# Interface variants of a minibinder against a Corallococcus XRE family regulator

Target, an XRE family transcriptional regulator from Corallococcus (possibly one domain of it): MKNPDWLKRAAERSTVEPGMLGNVFGTYQVLEDCTAEALAEELGCTLDTLNLLALCRRPEGDAFIEQVKDICRRFDVTPSALVSVLRRVEVMDALDTDASNGETSRDRGPLLLAAKDRPRDGGRKP

Starting binder, a minibinder of 94 residues: SSEKEKLIKVLEEMINLLIKSIKEAAKAGGKVPPIGLSREMLLVGFKSFYNFVKNKDISPEEIKELLYLIAEILEEVLDEKDKKELKKIRKKIN

The two are predicted to dock like this:
Amino acid sequence: MKNPDWLKRAAERSTVEPGMLGNVFGTYQVLEDCTAEALAEELGCTLDTLNLLALCRRPEGDAFIEQVKDICRRFDVTPSALVSVLRRVEVMDALDTDASNGETSRDRGPLLLAAKDRPRDGGRKP
Amino acid sequence: SSEKEKLIKVLEEMINLLIKSIKEAAKAGGKVPPIGLSREMLLVGFKSFYNFVKNKDISPEEIKELLYLIAEILEEVLDEKDKKELKKIRKKIN
């Protein structure tokens, strides 16, 4: 294991911070069952760039478009690609909030840090 | 080694400068950097690196490479006064 990757560790920490892009990326990876490498490829950037993006605050509110443009300009990311990821997660965040209010638990990634380590709720067979 | 200890002290100075920046932002009502980078998340990463460097046999060359990267990122979140201080700290890497 490479232990000097401070950027990766910070990005991992950001996955549990609701106001960070790292949280968005962690949620997106669970929803799409994709690796960080695949997500970086979707955004047209490197893994190191993805981990830097994870440390940015999540674009929202009246300044959403401005914040997306600023981030994409700094990191050379396609704005429509980042918006697609953000919007995908917004939809699922709304559904997850409703599910949490009283529905039976599902195999969802409330444990985003350990999503791959958590067993599914009974195995899925073809 | 003496070179590693010098580089650890440089990392400490960069971490302390980031901590100072966080305190200044809190007094100013949470001023956000231009691209929204979270100083608090950067601090998590820098502290993780500090603990790794102190406890593991990492080469001074690897430490230097990471310190230059950290300095570049700090320039994005620091105000002009703190950037001047960062410039002085960066000279100590060599």

At the site, target Trp6 lies against hydrophobic side chains from binder helices 2 and 3. The binder loop preceding helix 2 pairs its backbone with target Leu55 and Arg57. Nearby, target Met20 and Phe75 offer nonpolar surface, while Arg13 and Arg74 add positive charge.

All structures and binding changes described here are computational predictions, not experimental observations. Each variant carries replacements in the binder and is compared with its parent, the best design up to that point.

## Helix 2 and the preceding loop

The first variant changes valine 44 to glutamate in helix 2, where the valine rests against target Arg13. Relative to the parent, it is predicted to bind far worse and is dropped. No reliable bound structure emerges. Although glutamate could pair with arginine, the result suggests that this position needs compact, nonpolar contact with the arginine's hydrocarbon stem.

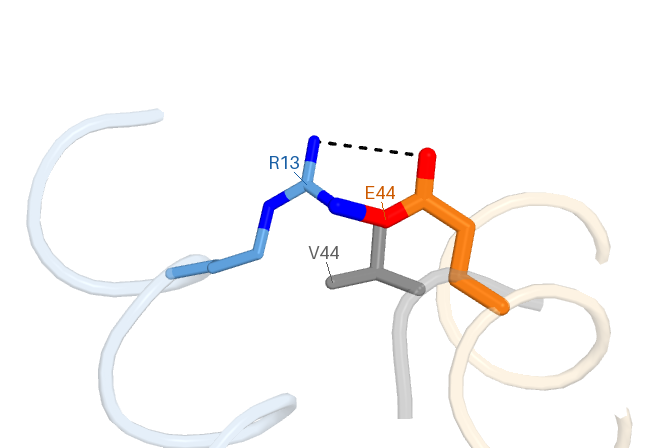
Valine 44 to glutamate beside target Arg13, with the old side chain in gray, the new one in orange and the target in blue. Dashes in these pictures mark polar contacts in a single prediction; the text counts only contacts that most of the models share.

The next variant combines leucine 37 to arginine, glutamate 40 to valine and leucine 69 to valine. Leu37 touches target Leu55 and Cys56 and hydrogen-bonds through its backbone to Arg57. Glu40 forms a salt bridge with that arginine, and Leu69 contacts target Trp6. The combination is predicted to be strongly affinity-lowering and is discarded. Its placement on the target is uncertain. A charge in the nonpolar setting of position 37 is a plausible cause, though the other replacements may also cost contacts.

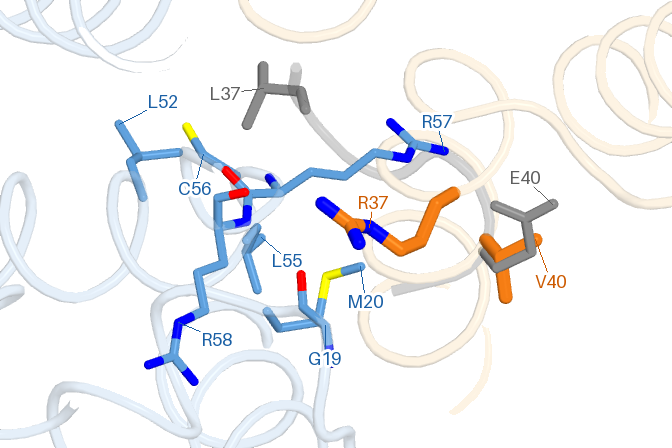
Leucine 37 to arginine and glutamate 40 to valine, overlaid on the parent's pose near target Leu55, Cys56 and Arg57.

Proline 33 to tyrosine is tested with methionine 41 to isoleucine and glycine 45 to isoleucine. Met41 spans target Ser14, Glu17, Met20 and Leu55, whereas Pro33 only grazes target Arg57, and Gly45 target Trp6 and Ala10. These replacements make a poorer predicted binder, so the parent stands. Tyr33 finds no stable partner, Ile41 keeps only target Met20, and Ile45 meets target Ala10, Arg13 and Met20. The binder shifts, gaining contacts at target Trp6 and Arg9 but losing the Ser38 backbone bond to target Leu55 and the Glu40 salt bridge. Added bulk at 45 may push it out of register.

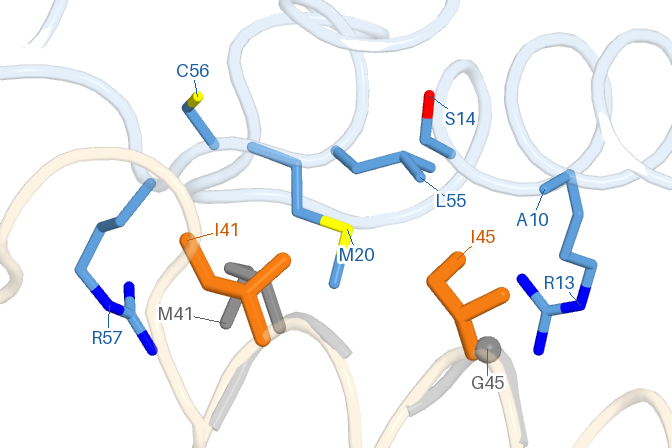
Methionine 41 to isoleucine and glycine 45 to isoleucine near target Ala10, Arg13 and Met20, with the parent overlaid on the new pose.

Another variant carries proline 33 to glutamine, valine 44 to tryptophan and glycine 45 to phenylalanine. Of the original residues, only Val44 makes substantial contact, with target Arg13. The computed result is a large regression from the parent, which is retained. No dependable complex is obtained, possibly because two adjacent aromatic rings cannot fit where helix 2 approaches the target.

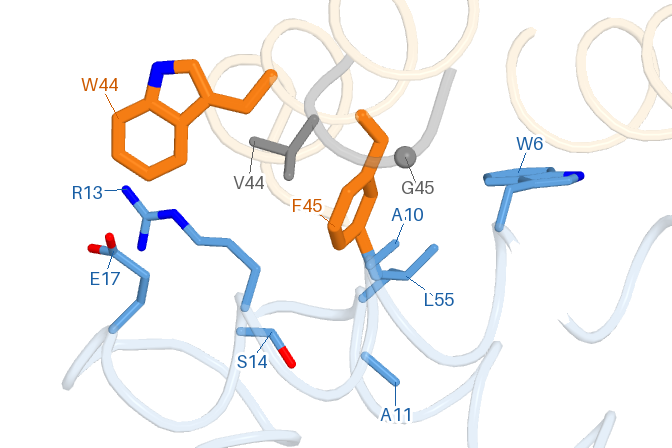
Valine 44 to tryptophan and glycine 45 to phenylalanine near target Trp6, Ala10 and Arg13.

Glycine 36 to aspartate is combined with leucine 42 to tyrosine and phenylalanine 52 to tryptophan. Gly36 shares a backbone hydrogen bond with target Arg57, Leu42 touches target Trp6, and Phe52 has no lasting contact. This variant is expected to bind far worse than the parent and is set aside. Its binding mode is unresolved. Crowding at target Trp6 or an unpaired charge in the loop could each contribute.

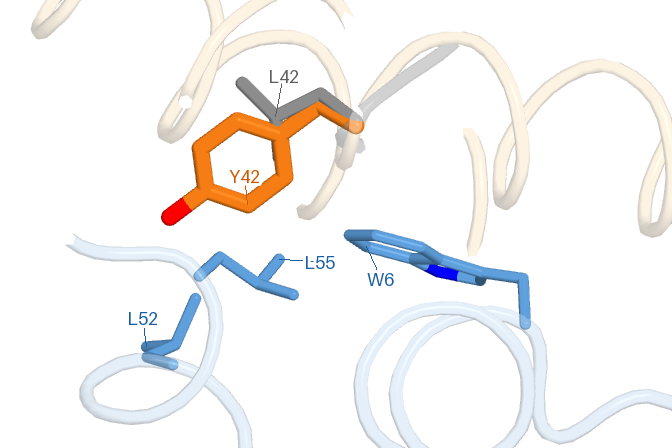
Leucine 42 to tyrosine, overlaid on the parent's pose near target Trp6, Leu52 and Leu55.

## The loop and the surface facing target Trp6

Glycine 36 to proline is paired with isoleucine 73 to leucine. The glycine bonds to the backbone of target Arg57, and the isoleucine, in helix 3, contacts target Trp6 and Leu52. The pair is predicted to be affinity-enhancing, and this variant becomes the parent. Pro36 preserves the backbone bond and adds contact with target Cys56 and Ile71, while Leu73 keeps the isoleucine's partners. Proline may both stiffen the loop and supply nonpolar surface, but neither replacement is tested alone.

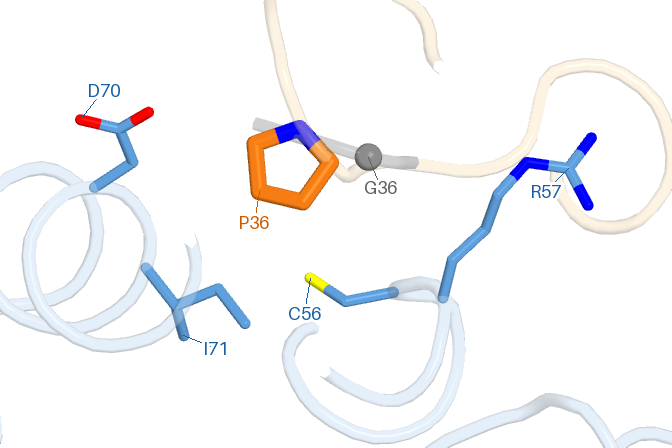
Glycine 36 to proline near target Cys56, Arg57, Asp70 and Ile71.

Leucine 66 to asparagine alters a helix 3 residue that lies against target Pro4 in this parent. The replacement makes a far better predicted binder and is carried forward. Asn66 hydrogen-bonds to target Trp6. Binder Leu69 and Ile70 gain contact with target Pro4 and Trp6, respectively, while Ser48 loses contact with target Arg9. The likely benefit is a polar partner for a tryptophan otherwise surrounded by hydrophobic groups.

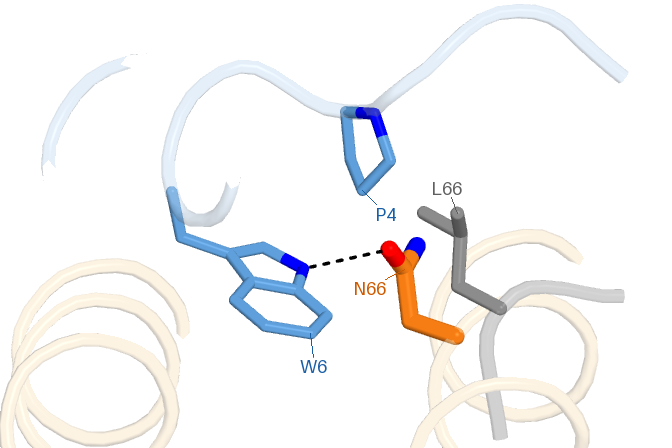
Leucine 66 to asparagine beside target Pro4 and Trp6.

The following variant has glutamate 40 to arginine, phenylalanine 46 to isoleucine and leucine 73 to glutamate. Glu40 pairs with target Arg57, Phe46 rests on target Trp6, and Leu73 now only brushes target Trp6 and Leu52. The prediction is a large regression, leaving the parent in place. Arg40 has no steady partner, although Ile46 and Glu73 keep their predecessors' contacts. The binder moves, separating Leu37 from target Phe75 and Leu69 from target Trp6. The lost salt bridge, the missing ring and a carboxylate near nonpolar residues are all possible causes.

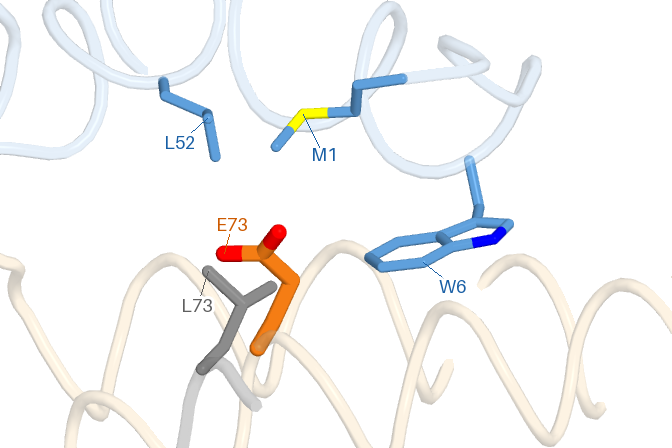
Leucine 73 to glutamate near target Met1, Trp6 and Leu52.

Leucine 37 to histidine accompanies asparagine 66 to leucine and isoleucine 70 to methionine. Leu37 sits against target Leu55, Cys56 and Phe75, and the other two engage target Trp6. The variant is predicted to bind far worse than the parent and is not kept. It cannot be placed reliably on the target. Undoing the asparagine replacement probably contributes, and histidine may be too polar for position 37.

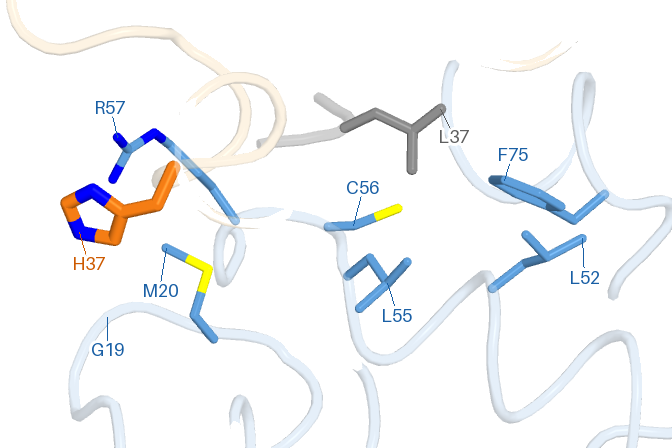
Leucine 37 to histidine, overlaid on the parent's pose near target Leu55, Cys56 and Phe75.

## The polar rim

One variant joins proline 34 to histidine, phenylalanine 52 to aspartate and glutamate 76 to aspartate. Pro34 scarcely reaches target Asp70, Phe52 has no consistent partner, and Glu76 forms a salt bridge with target Arg74. The set is computed to be affinity-enhancing and defines the new parent. His34 contacts target Gln67 and hydrogen-bonds to Asp70, and binder Asp76 maintains the bridge. Target Arg9 gains a salt bridge from Asp52 and a hydrogen bond from Ser48, though binder Lys56 brings a like charge close. Better polar pairing may explain the gain, which cannot be assigned to one replacement.

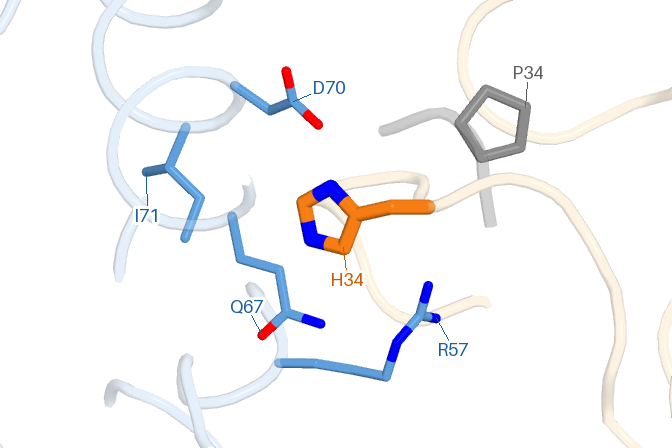
Proline 34 to histidine near target Gln67 and Asp70.

Arginine 39 to glutamate is tested with asparagine 66 to alanine. Arg39 lies near the like-charged target Arg57, and Asn66 hydrogen-bonds to target Trp6. Together they make a poorer predicted binder and are rejected. Glu39 and Ala66 only graze those respective partners, and His34 loses its hydrogen bond to target Asp70. The charge reversal creates no salt bridge, so it probably does little to offset the lost bonds.

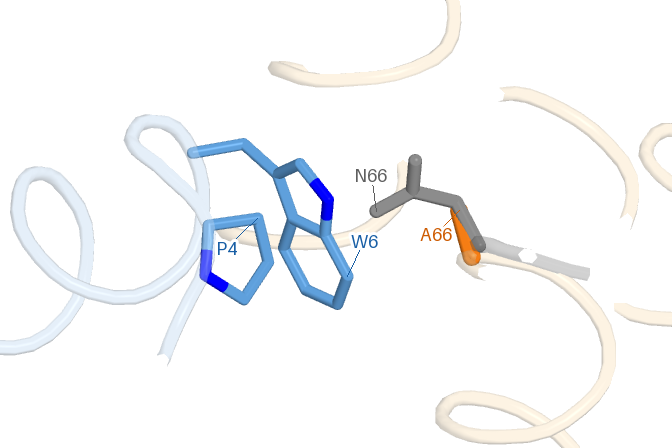
Asparagine 66 to alanine beside target Pro4 and Trp6.

Serine 48 to aspartate changes a helix 2 residue that hydrogen-bonds to target Arg9. Predicted binding shows essentially no change from the parent, which is retained. Asp48 forms a salt bridge with the arginine, perhaps adding little because binder Asp52 already pairs with that charge.

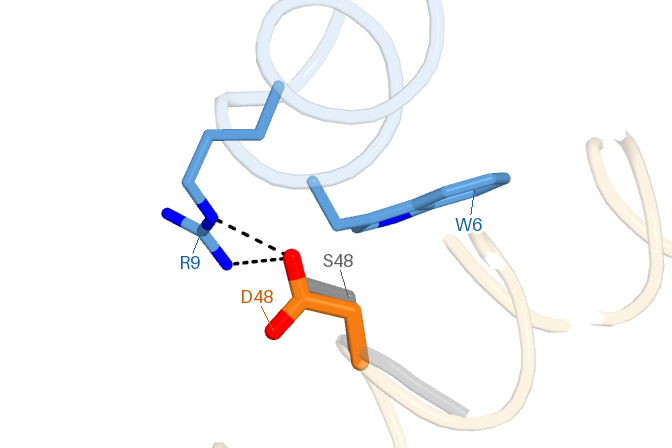
Serine 48 to aspartate near target Trp6 and Arg9.

In the loop, histidine 34 to proline is combined with isoleucine 35 to proline. His34 engages target Gln67 and Asp70, and the Ile35 backbone bonds to target Arg57. The variant is expected to bind about as well as the parent and is not adopted. Pro34 lies against target Arg57, which Pro35 touches only lightly. Either the lost hydrogen bonds matter little, or new packing and a stiffer loop compensate.

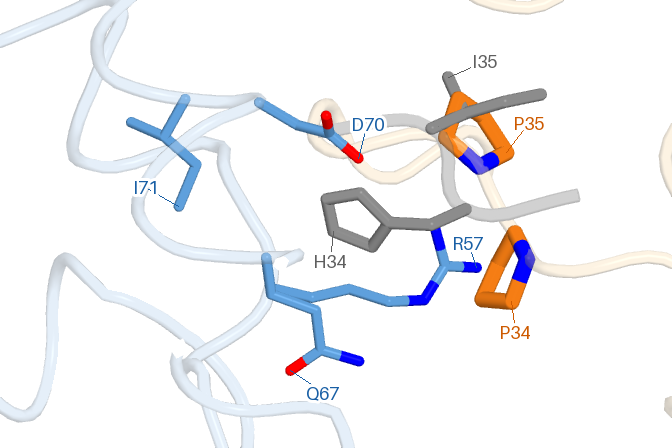
Histidine 34 to proline and isoleucine 35 to proline near target Arg57, Gln67 and Asp70.

## Helix 3 and the loop around target Leu52 and Arg74

Proline 36 to valine comes with isoleucine 70 to tryptophan and aspartate 76 to glycine. Pro36 bonds to the backbone of target Arg57 and touches Asp70 and Ile71. Binder Ile70 contacts target Trp6, and Asp76 pairs with target Arg74. The variant is modelled as affinity-lowering and is discarded. Val36 keeps the proline's partners except target Asp70, Trp70 still meets target Trp6, and Gly76 offers the arginine only a backbone hydrogen bond. Leu73 gains packing with target Leu52, but His34, Leu37 and Leu69 each lose some. The missing salt bridge and a looser loop may both matter.

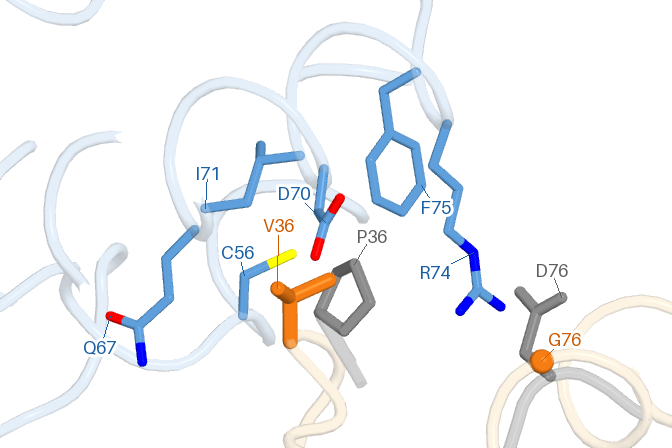
Proline 36 to valine and aspartate 76 to glycine near target Asp70, Ile71 and Arg74.

Isoleucine 35 to valine shortens a loop residue whose backbone bonds to target Arg57. The replacement yields a roughly equivalent predicted binder, and the parent stays. Val35 has no persistent target contact, suggesting that this position contributes little.

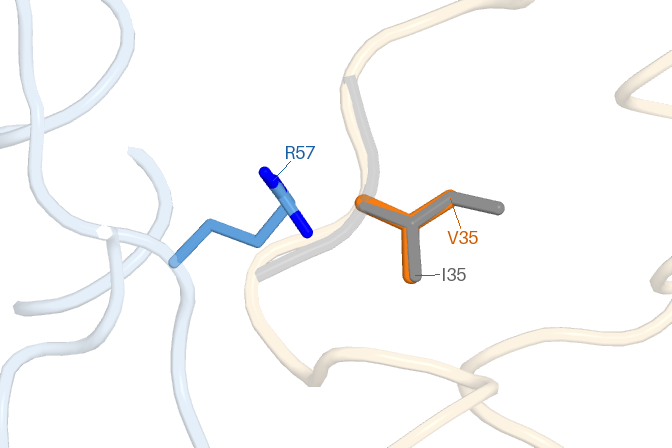
Isoleucine 35 to valine beside target Arg57.

Leucine 73 to valine trims a side chain in light contact with target Trp6 and Leu52. The computed outcome is a regression from the parent, so leucine remains. Val73 brushes only target Leu52, while Asn66 gains contact with target Met1. These small differences do not fully explain the result, but valine's shorter reach and lower helix propensity may play a part.

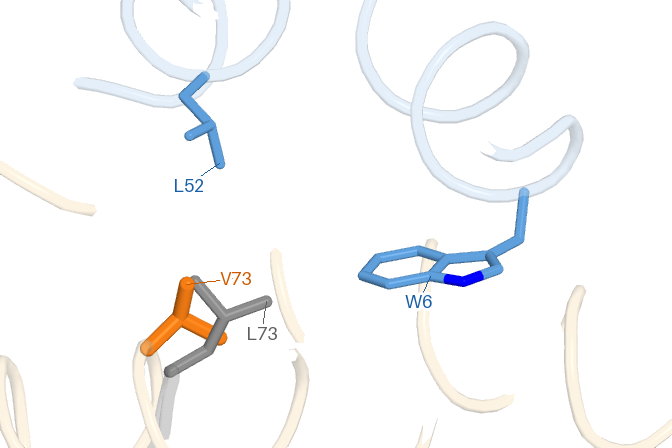
Leucine 73 to valine near target Trp6 and Leu52.

Aspartate 52 to tyrosine and aspartate 76 to lysine replace the salt-bridge partners of target Arg9 and Arg74, respectively. This variant is predicted to bind worse than the parent and is dropped. Neither new residue holds a target contact. Pro36 gains packing with target Cys56 and Arg74, but His34 separates from target Asp70 and Leu37 from target Phe75. Losing both charge pairs is the simplest explanation.

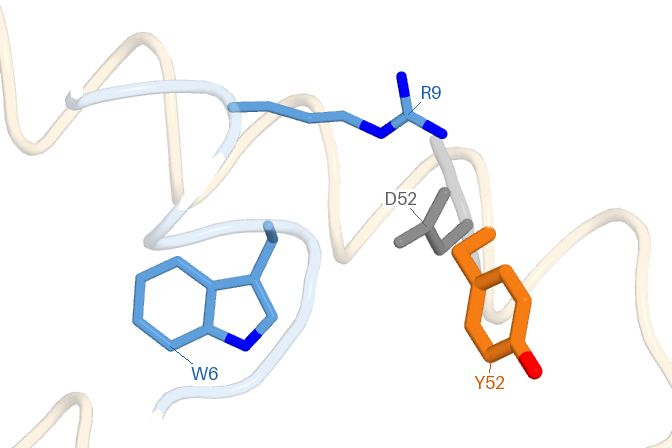
Aspartate 52 to tyrosine near target Trp6 and Arg9.

Leucine 37 to phenylalanine enlarges the loop residue that rests on target Leu55 and Phe75. It is predicted to be affinity-preserving and is not carried forward. The ring keeps both partners and also reaches target Leu52 and Cys56, while Met41 gains target Glu17. The patch appears to accept a larger hydrophobic group without rewarding it.

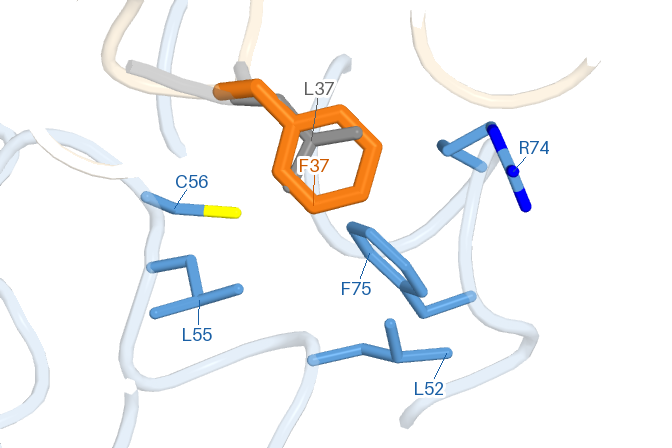
Leucine 37 to phenylalanine among target Leu52, Leu55, Cys56 and Phe75.

## The whole interface

The best design overall carries proline 34 to histidine, glycine 36 to proline, phenylalanine 52 to aspartate, leucine 66 to asparagine, isoleucine 73 to leucine and glutamate 76 to aspartate. It is predicted to bind far better than the starting binder, and its interface is modelled with confidence.

Final binder: SSEKEKLIKVLEEMINLLIKSIKEAAKAGGKVPHIPLSREMLLVGFKSFYNDVKNKDISPEEIKENLYLIAELLEDVLDEKDKKELKKIRKKIN

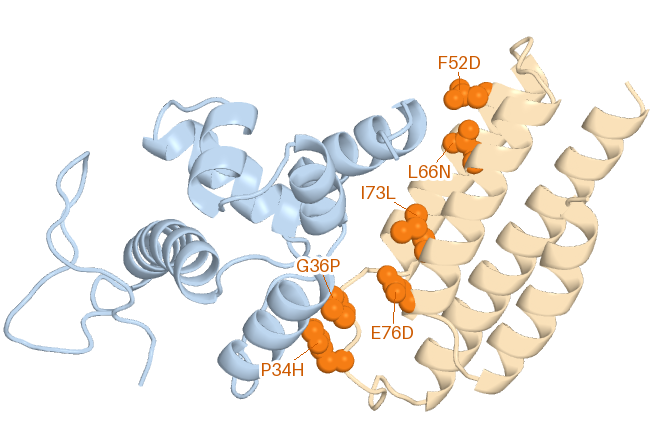
The final complex, with the target in pale blue, the binder in pale orange and side chains that differ from the start as orange spheres.

The predictions favor a binder that surrounds target Trp6 with hydrophobic side chains at 46, 49, 69 and 70 and gives it a hydrogen-bond partner at 66, where asparagine has the clearest individual support. They favor a loop whose backbone at 36 and 38 pairs with target Arg57 and Leu55, with proline at 36 and leucine or phenylalanine at 37. Binder Met41 and Val44 cover the surface around target Arg13 and Met20, and leucine is preferred to valine at 73. Acidic residues at 52 and 76 suit target Arg9 and Arg74, although that evidence comes from combined replacements. Positions 34, 35 and 48 tolerate some variation.

The predictions disfavor glutamate at 44. Combined variants also argue against charged or polar side chains at 37, added bulk at 44 and 45, and removing the binder's polar partners for target Trp6, Arg9 and Arg74.